Scientist: The target is the 8-oxo-dGTP pyrophosphatase MutT, a NUDIX enzyme from Saccharospirillaceae: MTNAIEFRQKLITSLDQHRPRIVPQASSYAAVLVPMLLGDEPEVLLTVRAAHLKSHPGEVSFPGGMSEQVDASRLHTALRETHEEVGIAPHLFKSVGQLSTVVSRAGFQVFPIVGVADEPVNTTANDDEIAEIFTVPWQFFAQEAPELKKVTRGSMELYIPHFYYQDKHIWGLTAMVLLELINLVEGTQWPVPDFSKLL

The starting binder is this nanobody: QVQLQESGGGLVQAGGSLRLSCAASGSVGNILQYTWYRQAPGKQREWVATMFFDDFAMYASSVEGRFTLSRDNAKNTVYLQMNSLKPEDTAVYYCNLATPSGDYWGQGTQVTVSS

The predicted pose of the binder on its target:
Amino acid sequence: MTNAIEFRQKLITSLDQHRPRIVPQASSYAAVLVPMLLGDEPEVLLTVRAAHLKSHPGEVSFPGGMSEQVDASRLHTALRETHEEVGIAPHLFKSVGQLSTVVSRAGFQVFPIVGVADEPVNTTANDDEIAEIFTVPWQFFAQEAPELKKVTRGSMELYIPHFYYQDKHIWGLTAMVLLELINLVEGTQWPVPDFSKLL
Amino acid sequence: QVQLQESGGGLVQAGGSLRLSCAASGSVGNILQYTWYRQAPGKQREWVATMFFDDFAMYASSVEGRFTLSRDNAKNTVYLQMNSLKPEDTAVYYCNLATPSGDYWGQGTQVTVSS
């Protein structure tokens, strides 16, 4: 309880002071919600993507998806897709800041938005898109260093973060978003790769 | 340090309209969201509508199309325009203001819709 109150303040203050790198929005982009669940112990909500999906099947990701014409903003996209995929009503999240745009190796833009739920939420996986919903205690990210794995593309070397939590492998774009948030909240200096400079 | 003042409630006949106001004063700071809830006697408190920071609003299905949120940033005030009121809209309406330091609640304002 006390830990969650202190964490909430630290999270919101860090994001308020943060100046994320936001790339110019392409006509086709995605937004994700970084869902911070603030119960007795702060947790990050994540999903395992359904095995039949074309992109990144079976991988760990934040809830989110492609923008649609009905969306008023990136926030709207993130909240709508989260509701569709994991069944949490949009009003249960308070938007507390943005993180830097992550760009896939194919140039696909993802805009991460941090949302806080101060009260318990119920989840229901959309089996068409989501194989599993799970949470990771923030303390895991506060205490465990990522494994940084080198990837070479052309003449460029990048270090991709990897986290291993129980039977879950959190890596790639998802881990890059988490690593930026970890640096902000915990005051660490882990290198976060920026694929946007490859394009 | 933040105080909320709700107003605009009252007695109205079915089909009528009311506009609720929620004005924030004091050291308001950065407002994250405004939310309206309502609670009828003997029922659980129910979400009505939320105004997000970027002026995006969402509504409960029971009020969508009849209720409209708007705000005046200069006055730190959110408004709930309630049209086509029904007896089942009878409740105490509460304003909630989310800020970085926590949530603030108003005292509630009674809305009574008679047949």
């Amino acid at each position: 309880m006390t830990n969650a109150i202190e964490f909430r303040q630290k999270l919101i203050t860090s994001l308020d002071q943060h100046r994320p790198r936001i790339v110019p929005q392409a006509s086709s982009y995605a937004a994700v919600l970084v869902p911070m669940l603030l119960g007795d112990e702060p947790e990050v909500l994540l999903t395992v993507r359904a095995a039949h999906l074309k992109s990144h099947p079976g991988e760990v990701s934040f809830p989110g998806g492609m923008s649609e014409q009905v969306d008023a903003s990136r926030l709207h996209t993130a909240l709508r897709e989260t509701h569709e995929e994991v069944g949490i009503a949009p009003h249960l999240f308070k938007s507390v800041g943005q993180l830097s745009t992550v760009v896939s190796r194919a140039g696909f833009q993802v805009f991460p938005i941090v949302g806080v739920a101060d009260e318990p939420v119920n989840t229901t996986a959309n089996d068409d898109e989501i194989a599993e919903i799970f949470t990771v205690p923030w303390q895991f990210f506060a205490q465990e260093a990522p494994e940084l794995k080198k990837v070479t593309r052309g003449s460029m070397e990048l270090y991709i973060p990897h986290f291993y939590y129980q039977d879950k492998h959190i890596w790639g774009l998802t881990a890059m978003v988490l690593l930026e948030l970890i640096n902000l909240v915990e005051g660490t200096q882990w290198p976060v790769p920026d694929f946007s400079k490859l394009l | 340090q933040v105080q909320l003042q709700e107003s605009g409630g009252g007695l109205v006949q079915a089909g009528g309209s009311l506009r609720l106001s929620c004005a924030a004063s004091g050291s308001v700071g950065n407002i994250l969201q405004y939310t309206w809830y309502r609670q009828a006697p003997g029922k659980q408190r129910e979400w009505v509508a939320t105004m997000f920071f970027d002026d995006f609003a969402m509504y409960a299905s029971s009020v969508e199309g009849r209720f409209t949120l708007s705000r005046d940033n200069a006055k730190n005030t959110v408004y709930l325009q309630m049209n086509s009121l029904k007896p089942e809209d009878t409740a105490v309406y509460y304003c909630n203001l989310a800020t970085p330091s926590g949530d603030y609640w108003g005292q509630g304002t009674q809305v009574t819709v008679s047949s």

How does it sit on the target?

Colleague: The structures and binding changes here are all computed predictions, not measurements. Numbering runs sequentially along each chain, without an antibody scheme.

In the binder's CDR2, F52 lies against target L75, L79 and P90, F56 against A72 and H76, and M58 against P90, while D54 hydrogen-bonds to target S73. Framework W47 rests on target H91. In CDR1, Q33 touches target K94 and hydrogen-bonds to the backbone of F93 and S95. In CDR3, A98 also touches K94, and D103 forms a salt bridge with it, close to the target's like-charged D118. The backbones of binder T99 and P100 hydrogen-bond to target R8, and P100 meets target I12.

Scientist: The first trial combines D54E and M58I, at the binder residues contacting target S73 and P90. Is binding enhanced?

Colleague: Yes, it is predicted to be enhanced, and both substitutions carry forward. E54 keeps the hydrogen bond to S73, while I58 touches target H91 as well as P90. The longer acid or the branched side chain might help, but this trial cannot separate them.

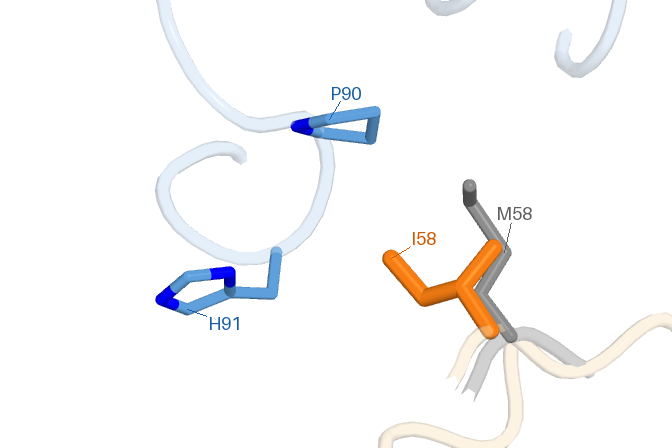
Binder M58I beside target P90 and H91, with the old side chain gray, the new one orange and target residues blue. Dashes in these pictures mark polar contacts in a single prediction; a bond that most other predictions lack is treated as absent in the text.

Scientist: Binder G29 has no stable contact, and P100 meets target R8 and I12. Is G29S with P100K likely to hurt the interaction?

Colleague: No, it is expected to help, and this becomes the running best. S29 makes no stable contact either. K100 keeps proline's contacts and adds a salt bridge to target D16, a plausible source of the gain, though neither substitution is isolated.

Elsewhere, binder L32 now touches target K94, and binder T50 touches H91. Binder Q33 trades its F93 and K94 contacts for a hydrogen bond to the H91 backbone, and F52 leaves target L75.

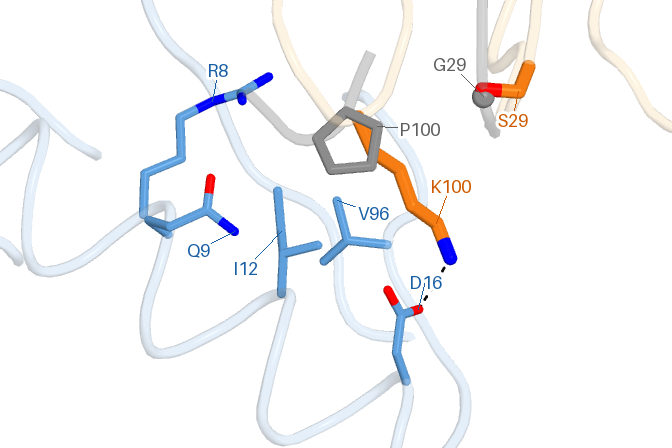
Binder P100K and G29S, shown with target R8, Q9, I12, D16 and V96.

Scientist: Binder F56 now lies against target A72, L75 and H76. Briefly: F56T and binding?

Colleague: It impairs predicted binding, so F56 stays. Threonine keeps H76 and hydrogen-bonds to target S73, but loses A72 and L75, while other contacts shift. A small polar group probably cannot replace the ring's broad nonpolar surface.

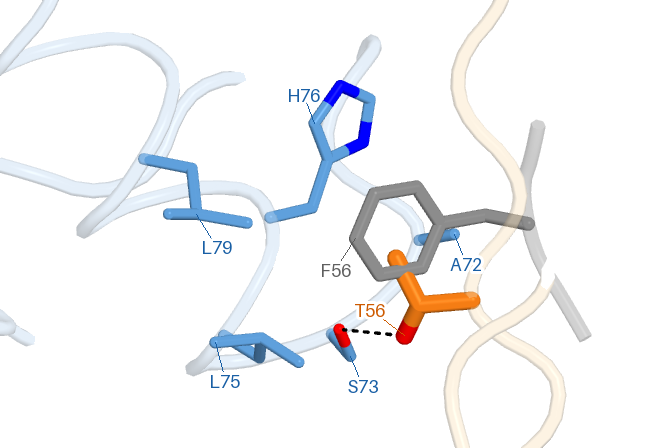
Binder F56T among target A72, S73, L75, H76 and L79.

Scientist: Binder F52 touches target L79, and K100 engages R8, I12 and D16. Would F52M with K100W be worth keeping?

Colleague: No, predicted binding declines sharply. The variant cannot be placed reliably on the target, so its contacts are unknown. Losing either the aromatic ring or the salt bridge could contribute.

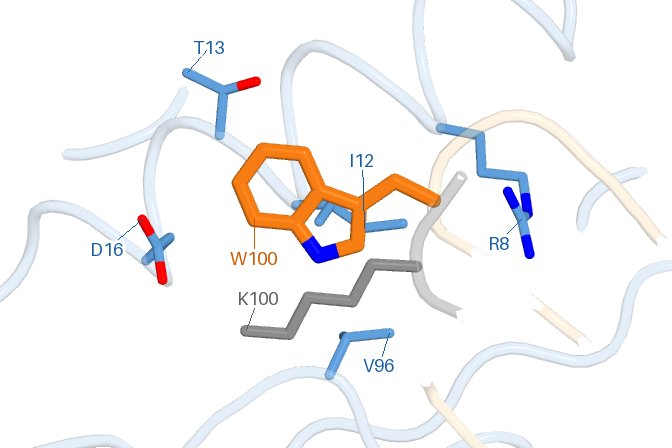
Binder K100W, shown with target R8, I12, T13, D16 and V96.

Scientist: Binder T50 rests on target H91. How does the T50D variant bind compared with the running best?

Colleague: It is modelled to bind far more weakly and is dropped. No dependable pose emerges. One possibility is that a charged carboxylate is too costly to strip of water in the cluster around H91.

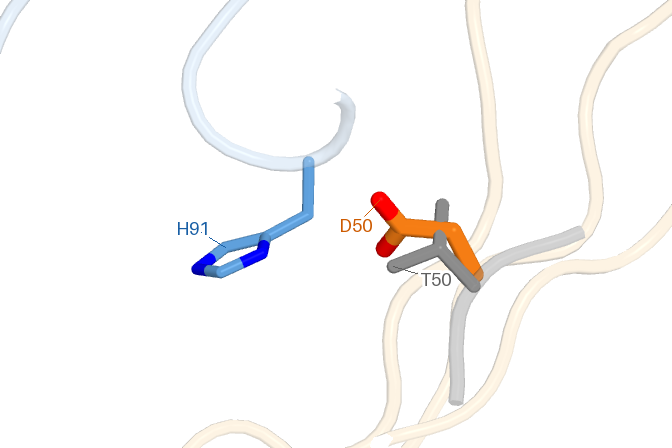
Binder T50D, shown with target H91.

Scientist: What would you anticipate from F56R with K100R, replacing the binder's ring on target A72, L75 and H76 and its lysine paired with D16?

Colleague: A large predicted decline, so neither is kept. The binding geometry is uncertain. Arginine preserves the charge at 100 but introduces one against a largely nonpolar patch at 56, making F56R the likelier cause on chemistry alone.

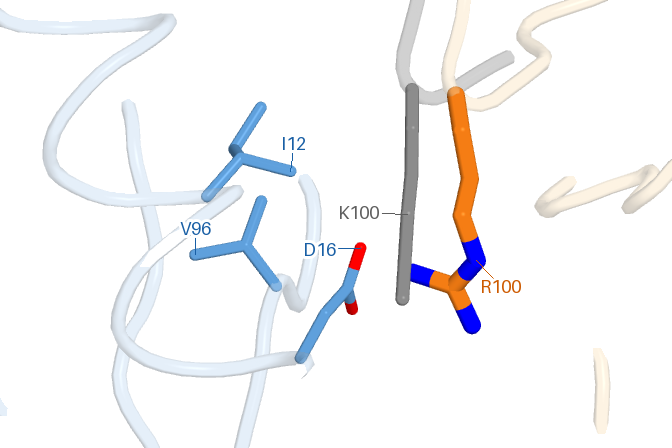
Binder K100R, with the variant laid onto the earlier design's pose, beside target I12, D16 and V96.

Scientist: In the running best, binder E54 leans on target L75, and F56 on A72, L75 and H76. Is binding enhanced by E54V with F56W?

Colleague: No, it is predicted to be diminished. V54 only grazes target S73. W56 hydrogen-bonds to H76 and shifts onto target L79 and P90, while binder K100 gains target V96. Shortening residue 54 and removing its charge may cost more than these contacts return, but the substitutions come together.

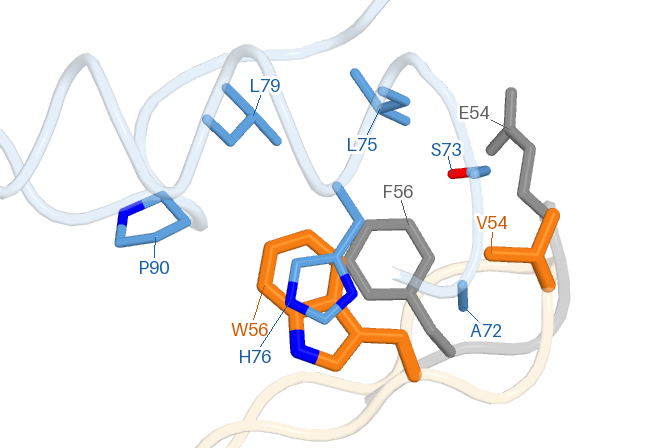
Binder F56W and E54V, shown with target A72, S73, L75, H76, L79 and P90.

Scientist: Binder I31 has no lasting contact, and A98 touches target K94. Is I31L with A98D likely to hurt?

Colleague: Yes, it is predicted to hurt badly. L31 remains out of steady contact. D98 forms a salt bridge with K94, but binder D103 loses its own, and the new acid sits near target D118. It may be adding repulsion while merely replacing an existing charge pair, though an effect of I31L cannot be excluded.

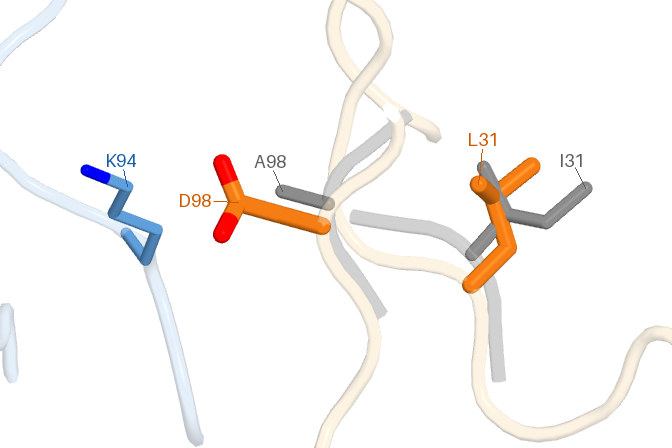
Binder A98D and I31L, shown with target K94.

Scientist: Take binder F56 on target A72, L75 and H76 again, and A98 on K94. Briefly: F56W with A98G?

Colleague: No real effect is predicted, so the running best stands. W56 covers target A72, H76 and L79, and G98 scarcely reaches K94. Binder K100 now touches target V96 and hydrogen-bonds to its backbone. Another aromatic seems acceptable at 56, although gains and losses could be cancelling.

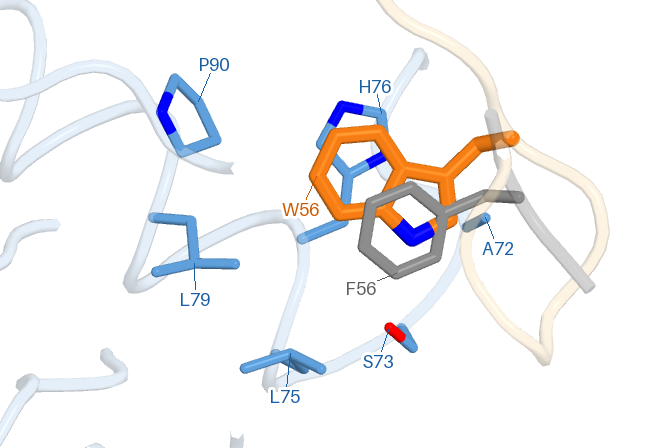
Binder F56W among target A72, S73, L75, H76, L79 and P90.

Scientist: Would E54R with F56V be worth keeping? Both replace binder residues lying on the patch around target L75.

Colleague: No, computed binding falls steeply, and there is no trustworthy pose to read contacts from. Reversing the charge at 54, removing the ring at 56, or both could be responsible.

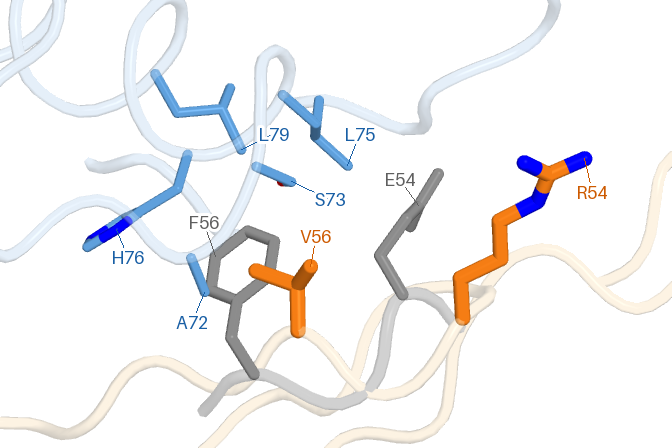
Binder F56V and E54R, shown with target A72, S73, L75, H76 and L79.

Scientist: F56T with K100W changes the binder's ring on that same patch and its lysine on target R8, I12 and D16. How does this variant compare?

Colleague: It is modelled to bind about as well as the running best, which stays. T56 hydrogen-bonds to target S73 and touches L75 and H76. W100 loses the salt bridge but keeps the backbone bond to R8 and spreads over target I12, T13 and D16.

Since F56T alone is unfavorable, tryptophan's broad surface appears to compensate. That also casts suspicion on F52M in the earlier pairing with K100W.

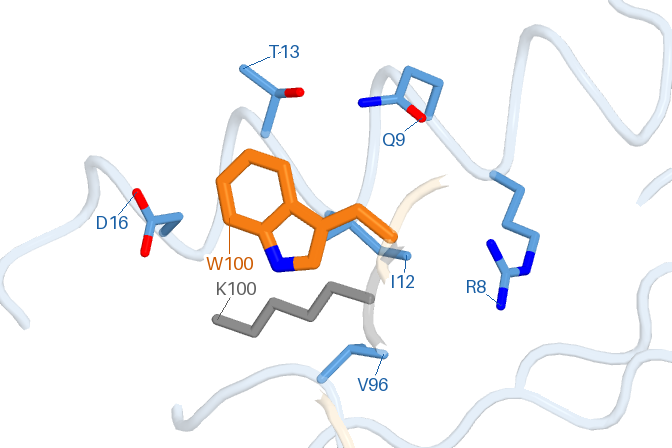
Binder K100W beside target R8, Q9, I12, T13, D16 and V96.

Scientist: Binder F52 touches target L79, and D103 pairs with target K94. What would you anticipate from F52E with D103S?

Colleague: A large decline in predicted binding. E52 still touches L79, while S103 has no stable partner. Binder Q33 regains target F93 and K94. Placing a charge against leucine is probably costly, though this trial alone cannot separate that from the lost salt bridge.

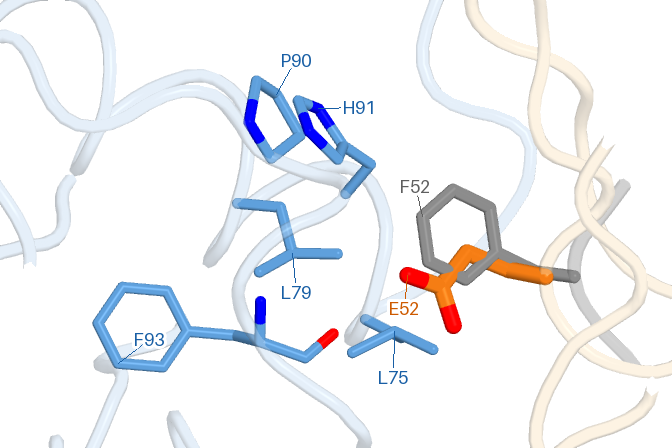
Binder F52E among target L75, L79, P90, H91 and F93.

Scientist: Is binding enhanced by F52R alone, replacing the same binder ring on target L79?

Colleague: No, it is predicted to be greatly diminished, with no reliable placement. Methionine, glutamate and arginine at 52 all occur in much poorer variants, which suggests that this spot favors a flat, hydrophobic ring.

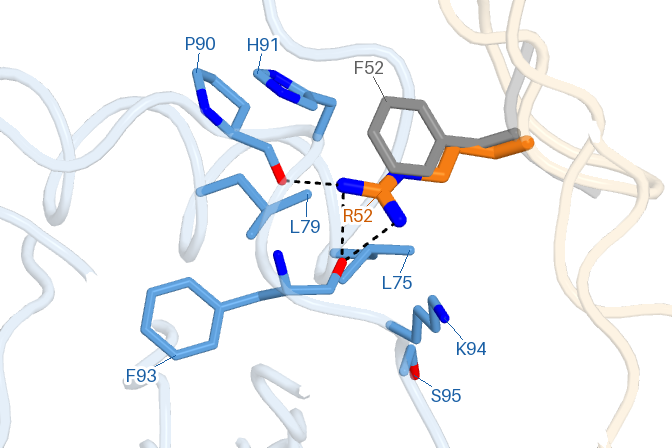
Binder F52R, shown with target L75, L79, P90, H91, F93, K94 and S95.

Scientist: Binder L32 lies against target K94, and D103 forms the salt bridge to it. Is L32V with D103T likely to hurt?

Colleague: No, the predicted interaction stays about the same, and the pair is not adopted. V32 still touches K94, T103 only brushes it, and binder K100 gains target V96. The salt bridge may be worth little, as is common where water competes for the charges.

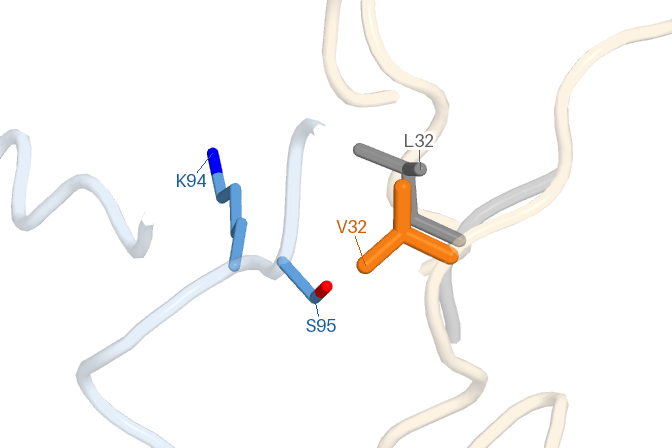
Binder L32V beside target K94 and S95.

Scientist: Briefly: D103S alone, replacing the binder acid paired with target K94?

Colleague: Essentially no predicted effect, so D103 stays. Serine makes no lasting target contact, which implies that the salt bridge is dispensable. It also points to F52E as the damaging half of that earlier pair.

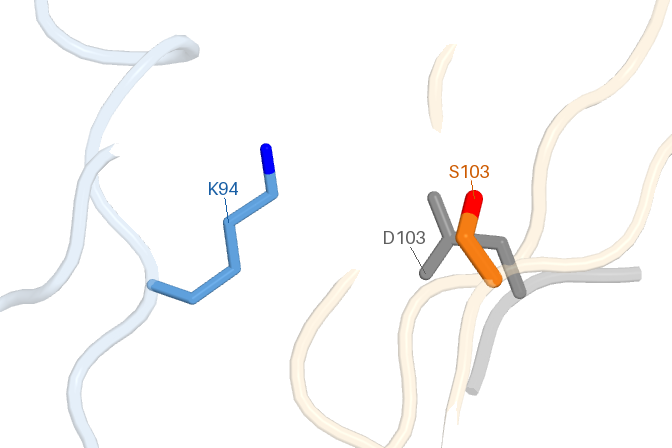
Binder D103S, shown with target K94.

Scientist: Binder I58 touches target P90 and H91. Would I58M, restoring the starting residue, be worth keeping?

Colleague: Yes, predicted binding improves greatly, and this becomes the running best. M58 reaches target H76, L79 and R80 as well as P90. Binder Y37 gains target H91, W47 gains P90, and Q33 regains K94. The long, flexible side chain probably fits between these helical segments better than branched isoleucine.

This hints that D54E supplied the first trial's gain. However, M58 touches only P90 in the starting design, so its value may depend on the other substitutions.

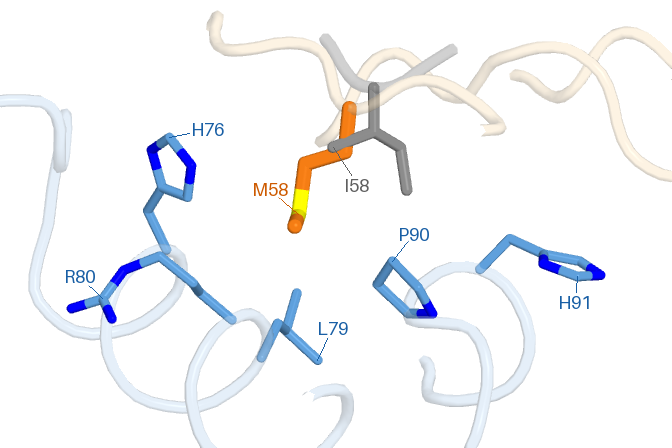
Binder I58M among target H76, L79, R80, P90 and H91.

Scientist: Which design is best overall?

Colleague: That last variant, which differs from the start by G29S, D54E and P100K. It is predicted to bind far better than the starting design, with a confidently modelled interface: QVQLQESGGGLVQAGGSLRLSCAASGSVSNILQYTWYRQAPGKQREWVATMFFEDFAMYASSVEGRFTLSRDNAKNTVYLQMNSLKPEDTAVYYCNLATKSGDYWGQGTQVTVSS

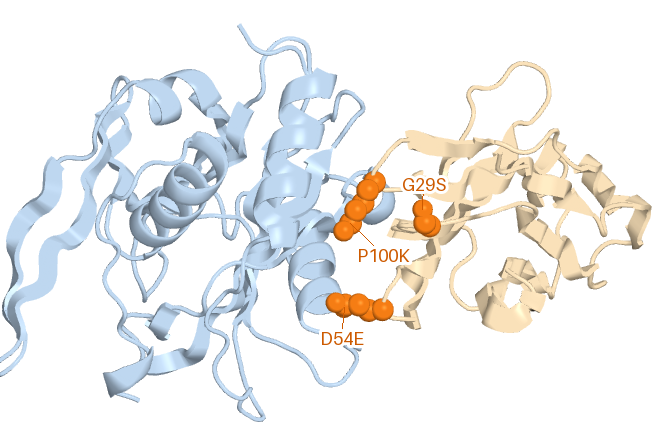
The whole final complex, with the target pale blue, the binder pale orange and the side chains that differ from the start as orange spheres.

Scientist: What does this target want from a binder?

Colleague: The predictions favor a hydrophobic CDR2 surface over target L75, H76, L79 and P90. That means phenylalanine at binder 52, an aromatic at 56 and methionine at 58. Beside them, binder T35, Y37, W47 and T50 surround target H91 with uncharged side chains, and binder E54 hydrogen-bonds to target S73.

At binder 100, the predictions accept lysine pairing with target D16 or, apparently, tryptophan lying along the same helix, both keeping the backbone bond to R8. The contacts around target K94 seem more forgiving, and binder 103 need not be acidic.

The things to avoid are charge at binder 52 or aspartate at 50, and a small residue at 56 without compensation elsewhere. Arginine at 54 or 56, valine at 54 and an acid at 98 near target D118 also look unfavorable, though that evidence comes only from paired substitutions.